How does a small protein grip an exposed, greasy patch surrounded by charges? It has to cover the nonpolar side chains while giving the neighbouring polar groups partners to replace the water they lose. That is the problem posed by this helical site on an AsnC/Lrp ligand binding domain-containing transcription regulator from a Candidatus Woesearchaeota archaeon.

The target sequence is: MARGIGNKKNKTVSEADLQVLTFLRGDGRQKLAELYRSTGIPISTLFDKLGMFKKNNIIDKYTVLLDFEKIGFAIRANLVIRAAPDTSEKLGSFLRTHGNVNNLWKINHGYDYMVEVILRNMNEVEEFTEKIQKEYNVMSVQAFYIVRDMKREGFLSDPVTIEQMFKKTSGE

The starting design, a 75-residue minibinder, is: GREAYRKFKAVLEQADRILAAEDEDEGEVFIDFLDALSALDPEAAEVLASSSGSPRELAEKFIDDNQEDYLDLYD

Predicted complex (target, then binder):
Amino acid sequence: MARGIGNKKNKTVSEADLQVLTFLRGDGRQKLAELYRSTGIPISTLFDKLGMFKKNNIIDKYTVLLDFEKIGFAIRANLVIRAAPDTSEKLGSFLRTHGNVNNLWKINHGYDYMVEVILRNMNEVEEFTEKIQKEYNVMSVQAFYIVRDMKREGFLSDPVTIEQMFKKTSGE
Amino acid sequence: GREAYRKFKAVLEQADRILAAEDEDEGEVFIDFLDALSALDPEAAEVLASSSGSPRELAEKFIDDNQEDYLDLYD
Repeated sequence: MARGIGNKKNKTVSEADLQVLTFLRGDGRQKLAELYRSTGIPISTLFDKLGMFKKNNIIDKYTVLLDFEKIGFAIRANLVIRAAPDTSEKLGSFLRTHGNVNNLWKINHGYDYMVEVILRNMNEVEEFTEKIQKEYNVMSVQAFYIVRDMKREGFLSDPVTIEQMFKKTSGE
Repeated sequence: GREAYRKFKAVLEQADRILAAEDEDEGEVFIDFLDALSALDPEAAEVLASSSGSPRELAEKFIDDNQEDYLDLYD
């Protein structure tokens, strides 16, 4: 097997790796010198870690978080969809490629998809919902409108929490 | 590709020495940094050698400006 002689390779992320990733989760534009100042890890080592994270898809991509309302998109909603079995795959393909779809998840509990849509106004919401109901024979759509963010992209973004996580292992 | 990555890593290893050095020793280590950089990009080394600023400031700025060009070469 080309990959995955599993117990012959260490696949776990080290504490140092998590520290670097956590700083990047807080600000992805941090440069090597800033990461050095924050972690104490040599720049040459940090460079190798960043290369490895990217090559191994630990870092999927660098992007920015936007305030969509400030750029004209007043509606943000999560739709929970139950699709007909015979059209579910076609619906998934439509949602995956639709420009107003920000996130798409396959989910459970008798539902098929949860999709985050970002739209300018309620007319666009009606058009979007109507299109999927007519063209894909969906069995149900529940819409949950996001009133505001209370925490966004916060997982593994606080270096203090990561440090405390590793201190709780019996290495104190 | 791989040769450029290796040369850039050598530059970064000299930057590590600059950042670890006492202030009085920075000049000595900066010469080594410029030598490594000259093997990678002699024009950049010449520009940096004539630039104003401390060795730490110059090394950090060079790395910040160039790291992305070399990260894609990781093998």

Every structure and outcome here is computed, with a prediction standing in for an assay. The binder meets the target through its first and fourth helices. All substitutions are in the binder, and each mutant is built on and compared with the running best, initially the starting design.

On helix 4, E60 rests against target A33 and forms a salt bridge with target R37. Does E60L compromise predicted binding? No, it is an improvement, and becomes the running best. Leucine keeps the A33 contact without the salt bridge, while binder D64 gains hydrogen bonds to target K31 and the A33 backbone. A nonpolar neighbour for A33 may help this helix settle.

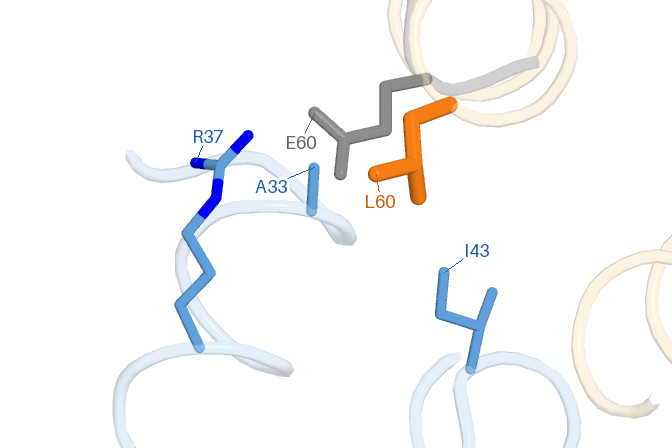
E60L beside target A33, R37 and I43, with the old side chain gray, the new one orange and target residues blue. In every panel, a dashed line is a polar contact in that particular model; some don't hold up in repeat predictions, and the text doesn't count them.

Binder K9 touches target S44 and pairs with D48, while binder E13 grazes S44. Binder L60 meets target A33, and binder Y74 covers target G51, M52 and K55. Is K9H/E13T/L60E/Y74I better, worse or a tie? Worse, by prediction. Histidine touches target F47 but offers D48 only a hydrogen bond, threonine still grazes S44, and isoleucine reaches only G51. The lost charge pair and aromatic cover may outweigh the restored bridge to target R37.

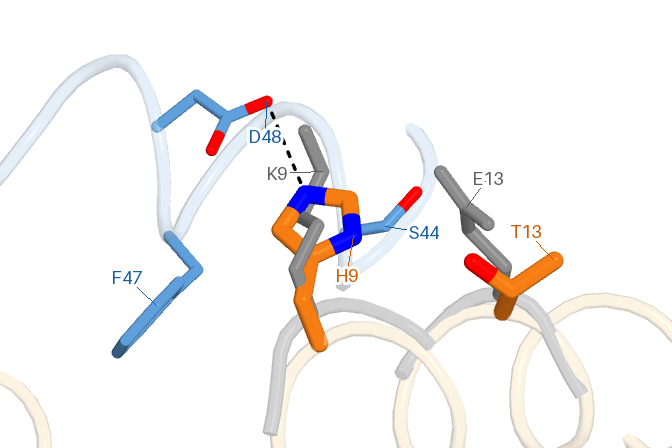
K9H and E13T with target S44, F47 and D48.

Binder L19 touches target Y36 and I43, binder I63 touches target L32 and I43, and binder D64 bonds to target K31 and A33. E28, on helix 2, has no lasting contact. Does L19V/E28P/I63V/D64N render the binder less effective? No, it is predicted to be more effective, and all four substitutions carry forward. The valines release I43 and proline stays off the interface. Asparagine hydrogen-bonds to target E34 and the backbone of L32 and A33. Its amide can both donate and accept, which plausibly suits this spot, though its contribution is not isolated.

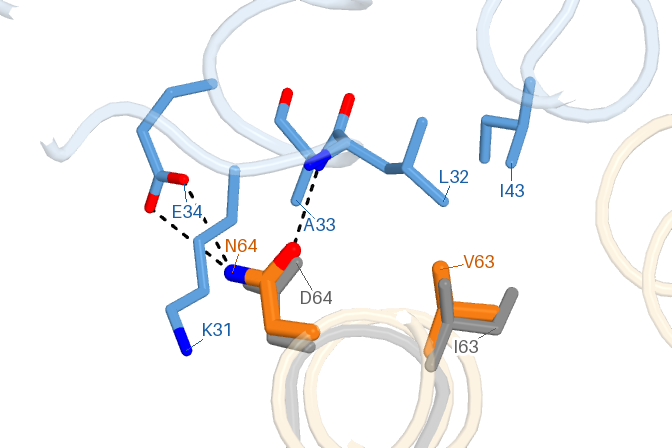
D64N and I63V with target K31, L32, A33, E34 and I43.

Further along helix 4, L71 sits against target F47 and L50. Would L71M give the target a stronger partner? No, a weaker one is predicted. Methionine touches the same residues, but binder N64 loses its hydrogen bonds to target L32 and E34. Branched leucine may position the helix better than a longer, flexible chain.

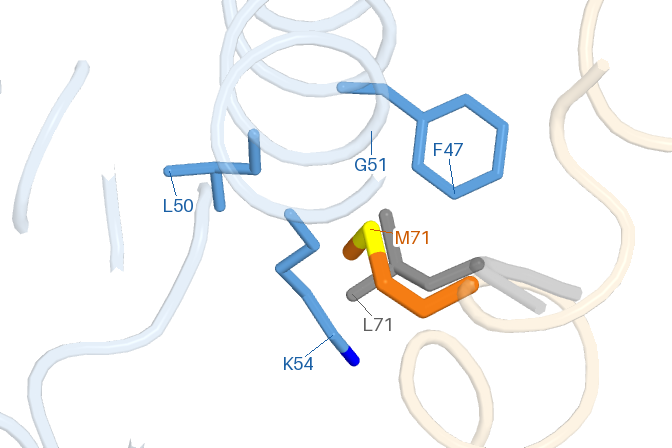
L71M with target F47, L50, G51 and K54.

S38, on binder helix 2, makes no persistent contact with the target. Is S38A likely to gain or lose affinity? Likely neither: predicted affinity holds, and serine stays. Binder D75 picks up a backbone hydrogen bond to target K55, but alanine itself remains away from the interface, which probably explains the tie.

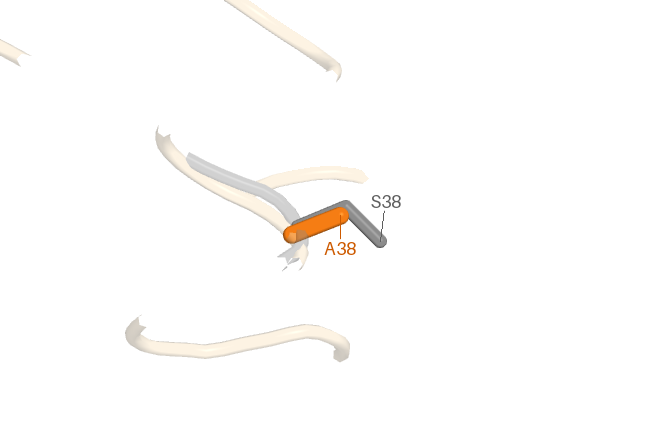
S38A, with no target residue near enough to draw.

On helix 1, L12 contacts target S44 and F47. On helix 4, L60 meets target A33, N64 engages target K31 through E34, and Y74 spans target D48, G51, M52 and K55. Does L12A/L60E/N64D/Y74F compromise modelled binding? No, it matches the running best, which stays unchanged. Alanine trades F47 for target I43, and glutamate regains target R37. Aspartate keeps the backbone bonds but loses E34, while phenylalanine retains all but D48. Gains and losses may cancel.

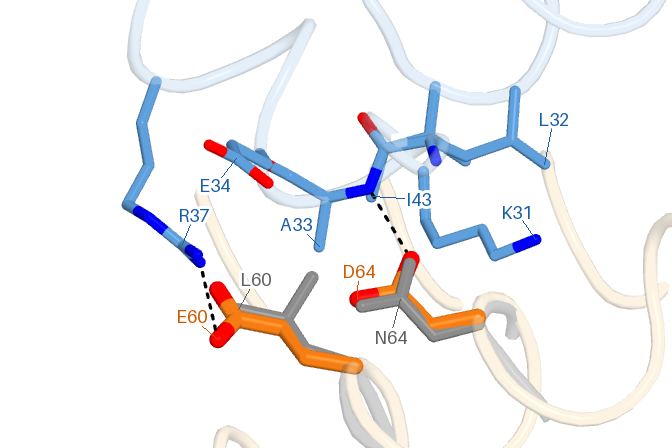
N64D and L60E with target K31, L32, A33, E34 and R37.

Binder L12 and L71 both touch target F47, while binder V63 touches target L32 and binder N64 bonds to its backbone. Would you call L12Q/V63I/N64Q/L71M better, worse or a tie? Far worse, in the prediction. No reliable bound arrangement emerges, so contacts cannot explain it. A polar group beside F47 and a longer amide at position 64 might compound the cost already seen for L71M.

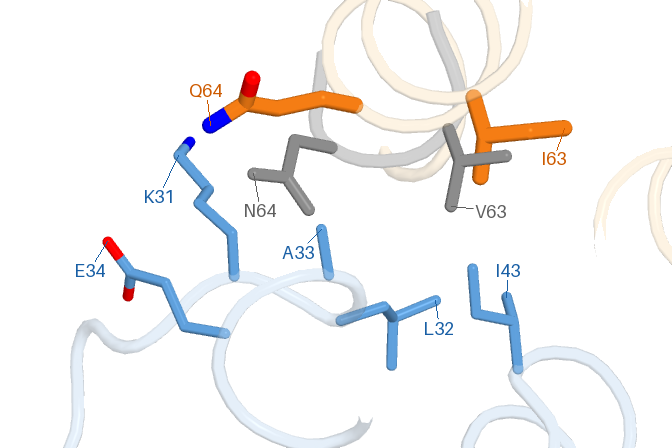
N64Q and V63I with target K31, L32, A33, E34 and I43.

Binder Y70 joins L12 and L71 around target F47, and binder V19 leans on target Y36. Does L12I/V19H/Y70N/L71I make the binder less effective? Yes, it is predicted to be far less effective, and its placement becomes uncertain. Removing an aromatic ring while reshaping both leucines could dismantle the enclosure around F47.

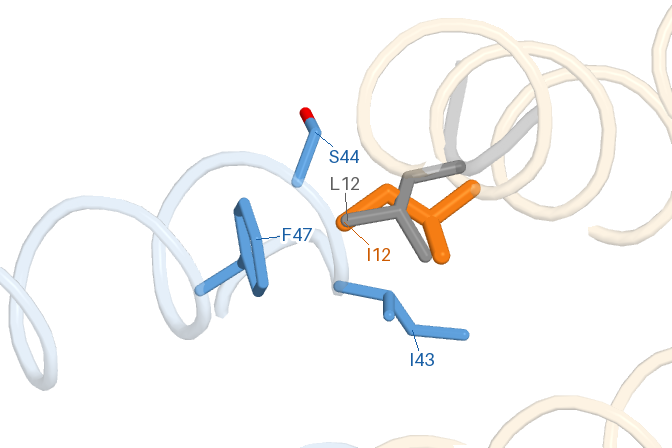
L12I with target I43, S44 and F47.

Binder K9 contacts target S44, F47 and D48, binder L12 and Y70 flank F47, and binder A15 just brushes target I43. Can you tell whether K9H/L12I/A15L/Y70W offers a stronger partner? The prediction is a far weaker one, with no trustworthy view of the contacts. Extra bulk at positions 15 and 70 may crowd the interface, and histidine is a poor substitute for lysine's charge.

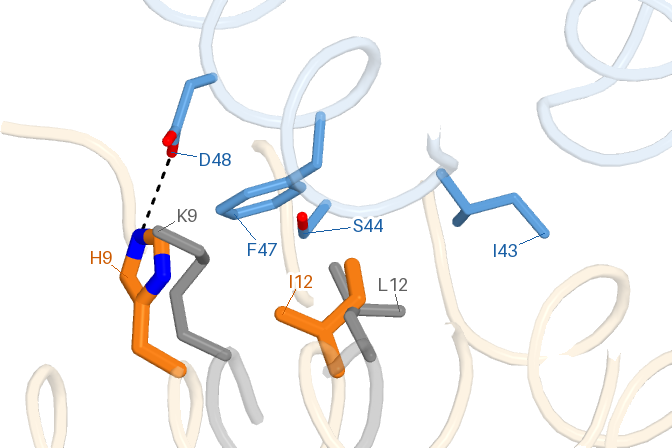
L12I and K9H with target I43, S44 and F47.

Consider again binder L12 and L71 against target F47, and binder L60 and N64 against target A33. Should L12S/L60Q/N64Y/L71Y gain or lose affinity? It is expected to lose a great deal. The complex is too uncertain to read, but trading leucines for polar groups and fitting tyrosines where smaller residues sat could spoil both regions.

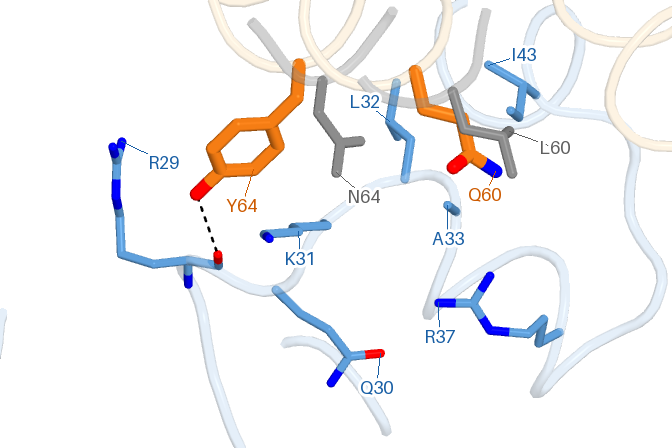
N64Y and L60Q with target residues including K31, L32, A33 and R37.

A20, on binder helix 1, has no regular partner on the target. Does A20E compromise computed binding? No, it matches the running best and is not kept. Glutamate reaches target Y36 with a hydrogen bond, which perhaps only repays the cost of displacing water.

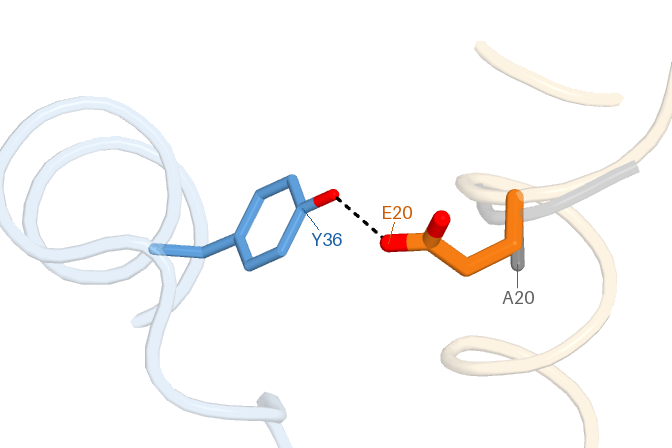
A20E with target Y36.

Binder Y5 and K9 each touch target F47 and make polar contact with D48. Binder D16 lies against target P42 and I43 and hydrogen-bonds to I43 and S44, while binder L60 meets target A33. Is Y5V/K9V/D16N/L60Y better, worse or a tie? Far worse, as computed. The valines touch F47 but abandon D48. Asparagine preserves the hydrogen bonds at position 16 and tyrosine still meets A33, but binder N64 loses its hydrogen bonds. Those losses are plausible causes, as is removing a negative charge from beside the start of a target helix.

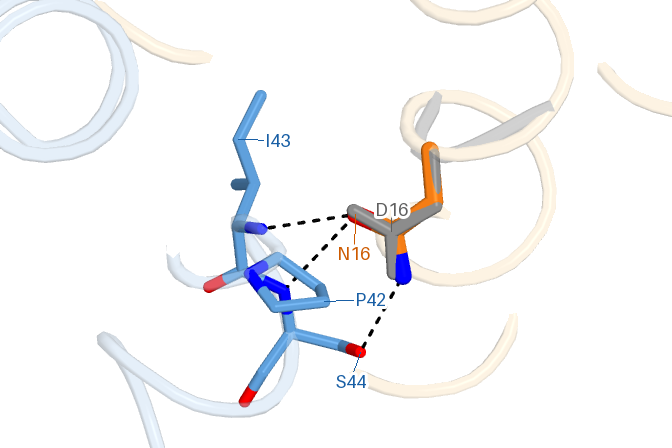
D16N with target P42, I43 and S44.

Near the binder's C terminus, D72 and D75 form salt bridges with target K54 and K55 respectively, while binder I18 and A20 lack stable target contacts. Does I18L/A20E/D72A/D75N render the binder less effective? No, it is modelled as more effective and becomes the running best. Glutamate bonds to target Y36, leucine stays off the interface, alanine releases K54 and asparagine only skims K55. Since A20E alone ties, the other substitutions probably matter, but the contacts do not explain the gain.

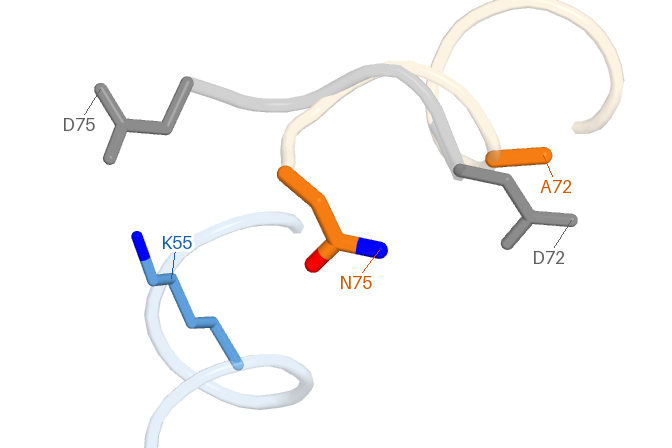
D75N and D72A with target K55, the old binder laid onto the new pose.

E68, on binder helix 4, makes only glancing contact with target K31. Would E68K give the target a stronger partner? No, a weaker one is predicted, so glutamate stays. The new lysine finds no lasting contact, and repulsion from target K31 and K54 is a reasonable inference.

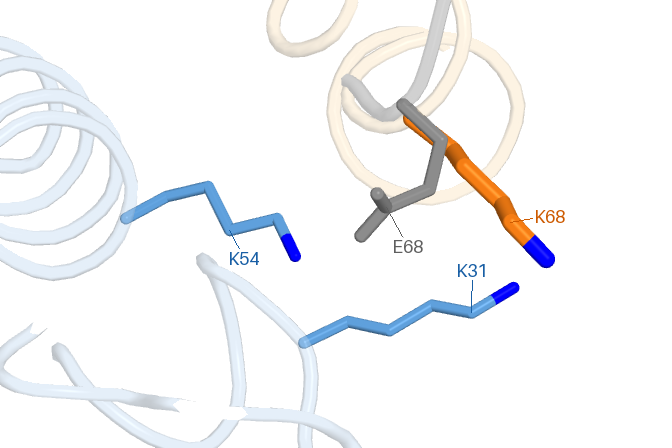
E68K with target K31 and K54.

The binder's terminal N75 lies at the edge of contact with target K55. Is N75S likely to gain or lose affinity? Probably neither: computed affinity holds, and asparagine stays. Serine hydrogen-bonds to K55 through its backbone, which may be worth little at a mobile chain end.

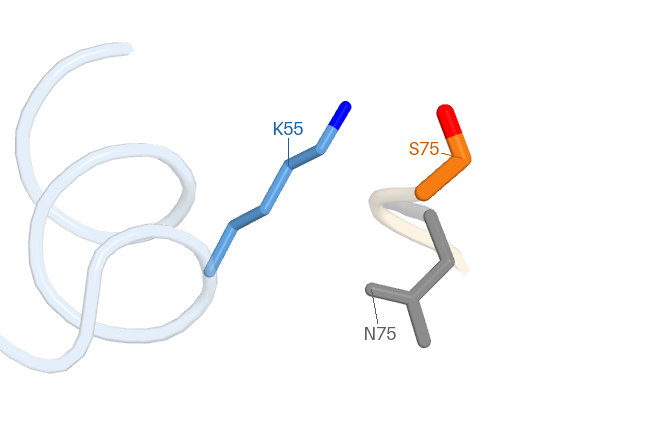
N75S with target K55.

The overall best design carries I18L/L19V/A20E/E28P/E60L/I63V/D64N/D72A/D75N. It has a confidently modelled interface and is predicted to bind far better than the start.

Its sequence is: GREAYRKFKAVLEQADRLVEAEDEDEGPVFIDFLDALSALDPEAAEVLASSSGSPRELALKFVNDNQEDYLALYN

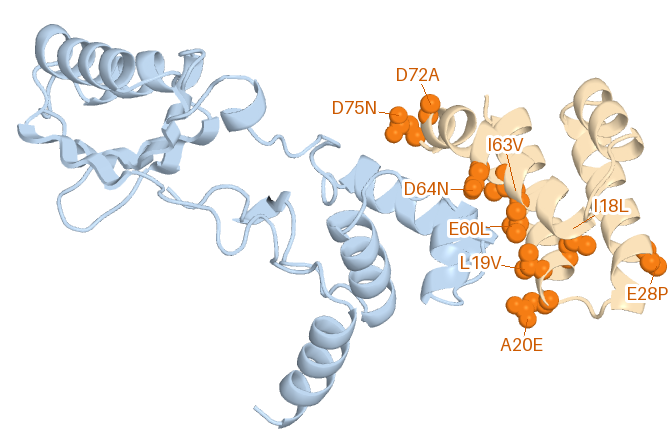
The final complex, with the target pale blue, the binder pale orange and side chains that differ from the start as orange spheres.

The predictions favor a binder that surrounds target F47 with aromatic and aliphatic side chains, here Y5, F8, L12, Y70 and L71, and lays a ring at position 74 across target G51, M52 and K55. Polar partners frame this patch: binder Y5 and K9 engage target D48, binder D16 meets the backbone of target I43 and S44, and binder N64 and Q67 meet the backbone around target L32. Position 64 appears to suit a short polar side chain, and nonpolar residues serve at 19, 60 and 63, although one combination tolerates glutamate at 60 along with alanine at 12.

The predictions argue against methionine at 71 and lysine at 68. Less specifically, because the substitutions come in groups, they discourage stranding target D48, lengthening residue 64, or adding polarity or bulk around target F47. Salt bridges from binder positions 60, 72 and 75 appear dispensable, so the fit around F47 and the hydrogen bonds that frame it deserve priority.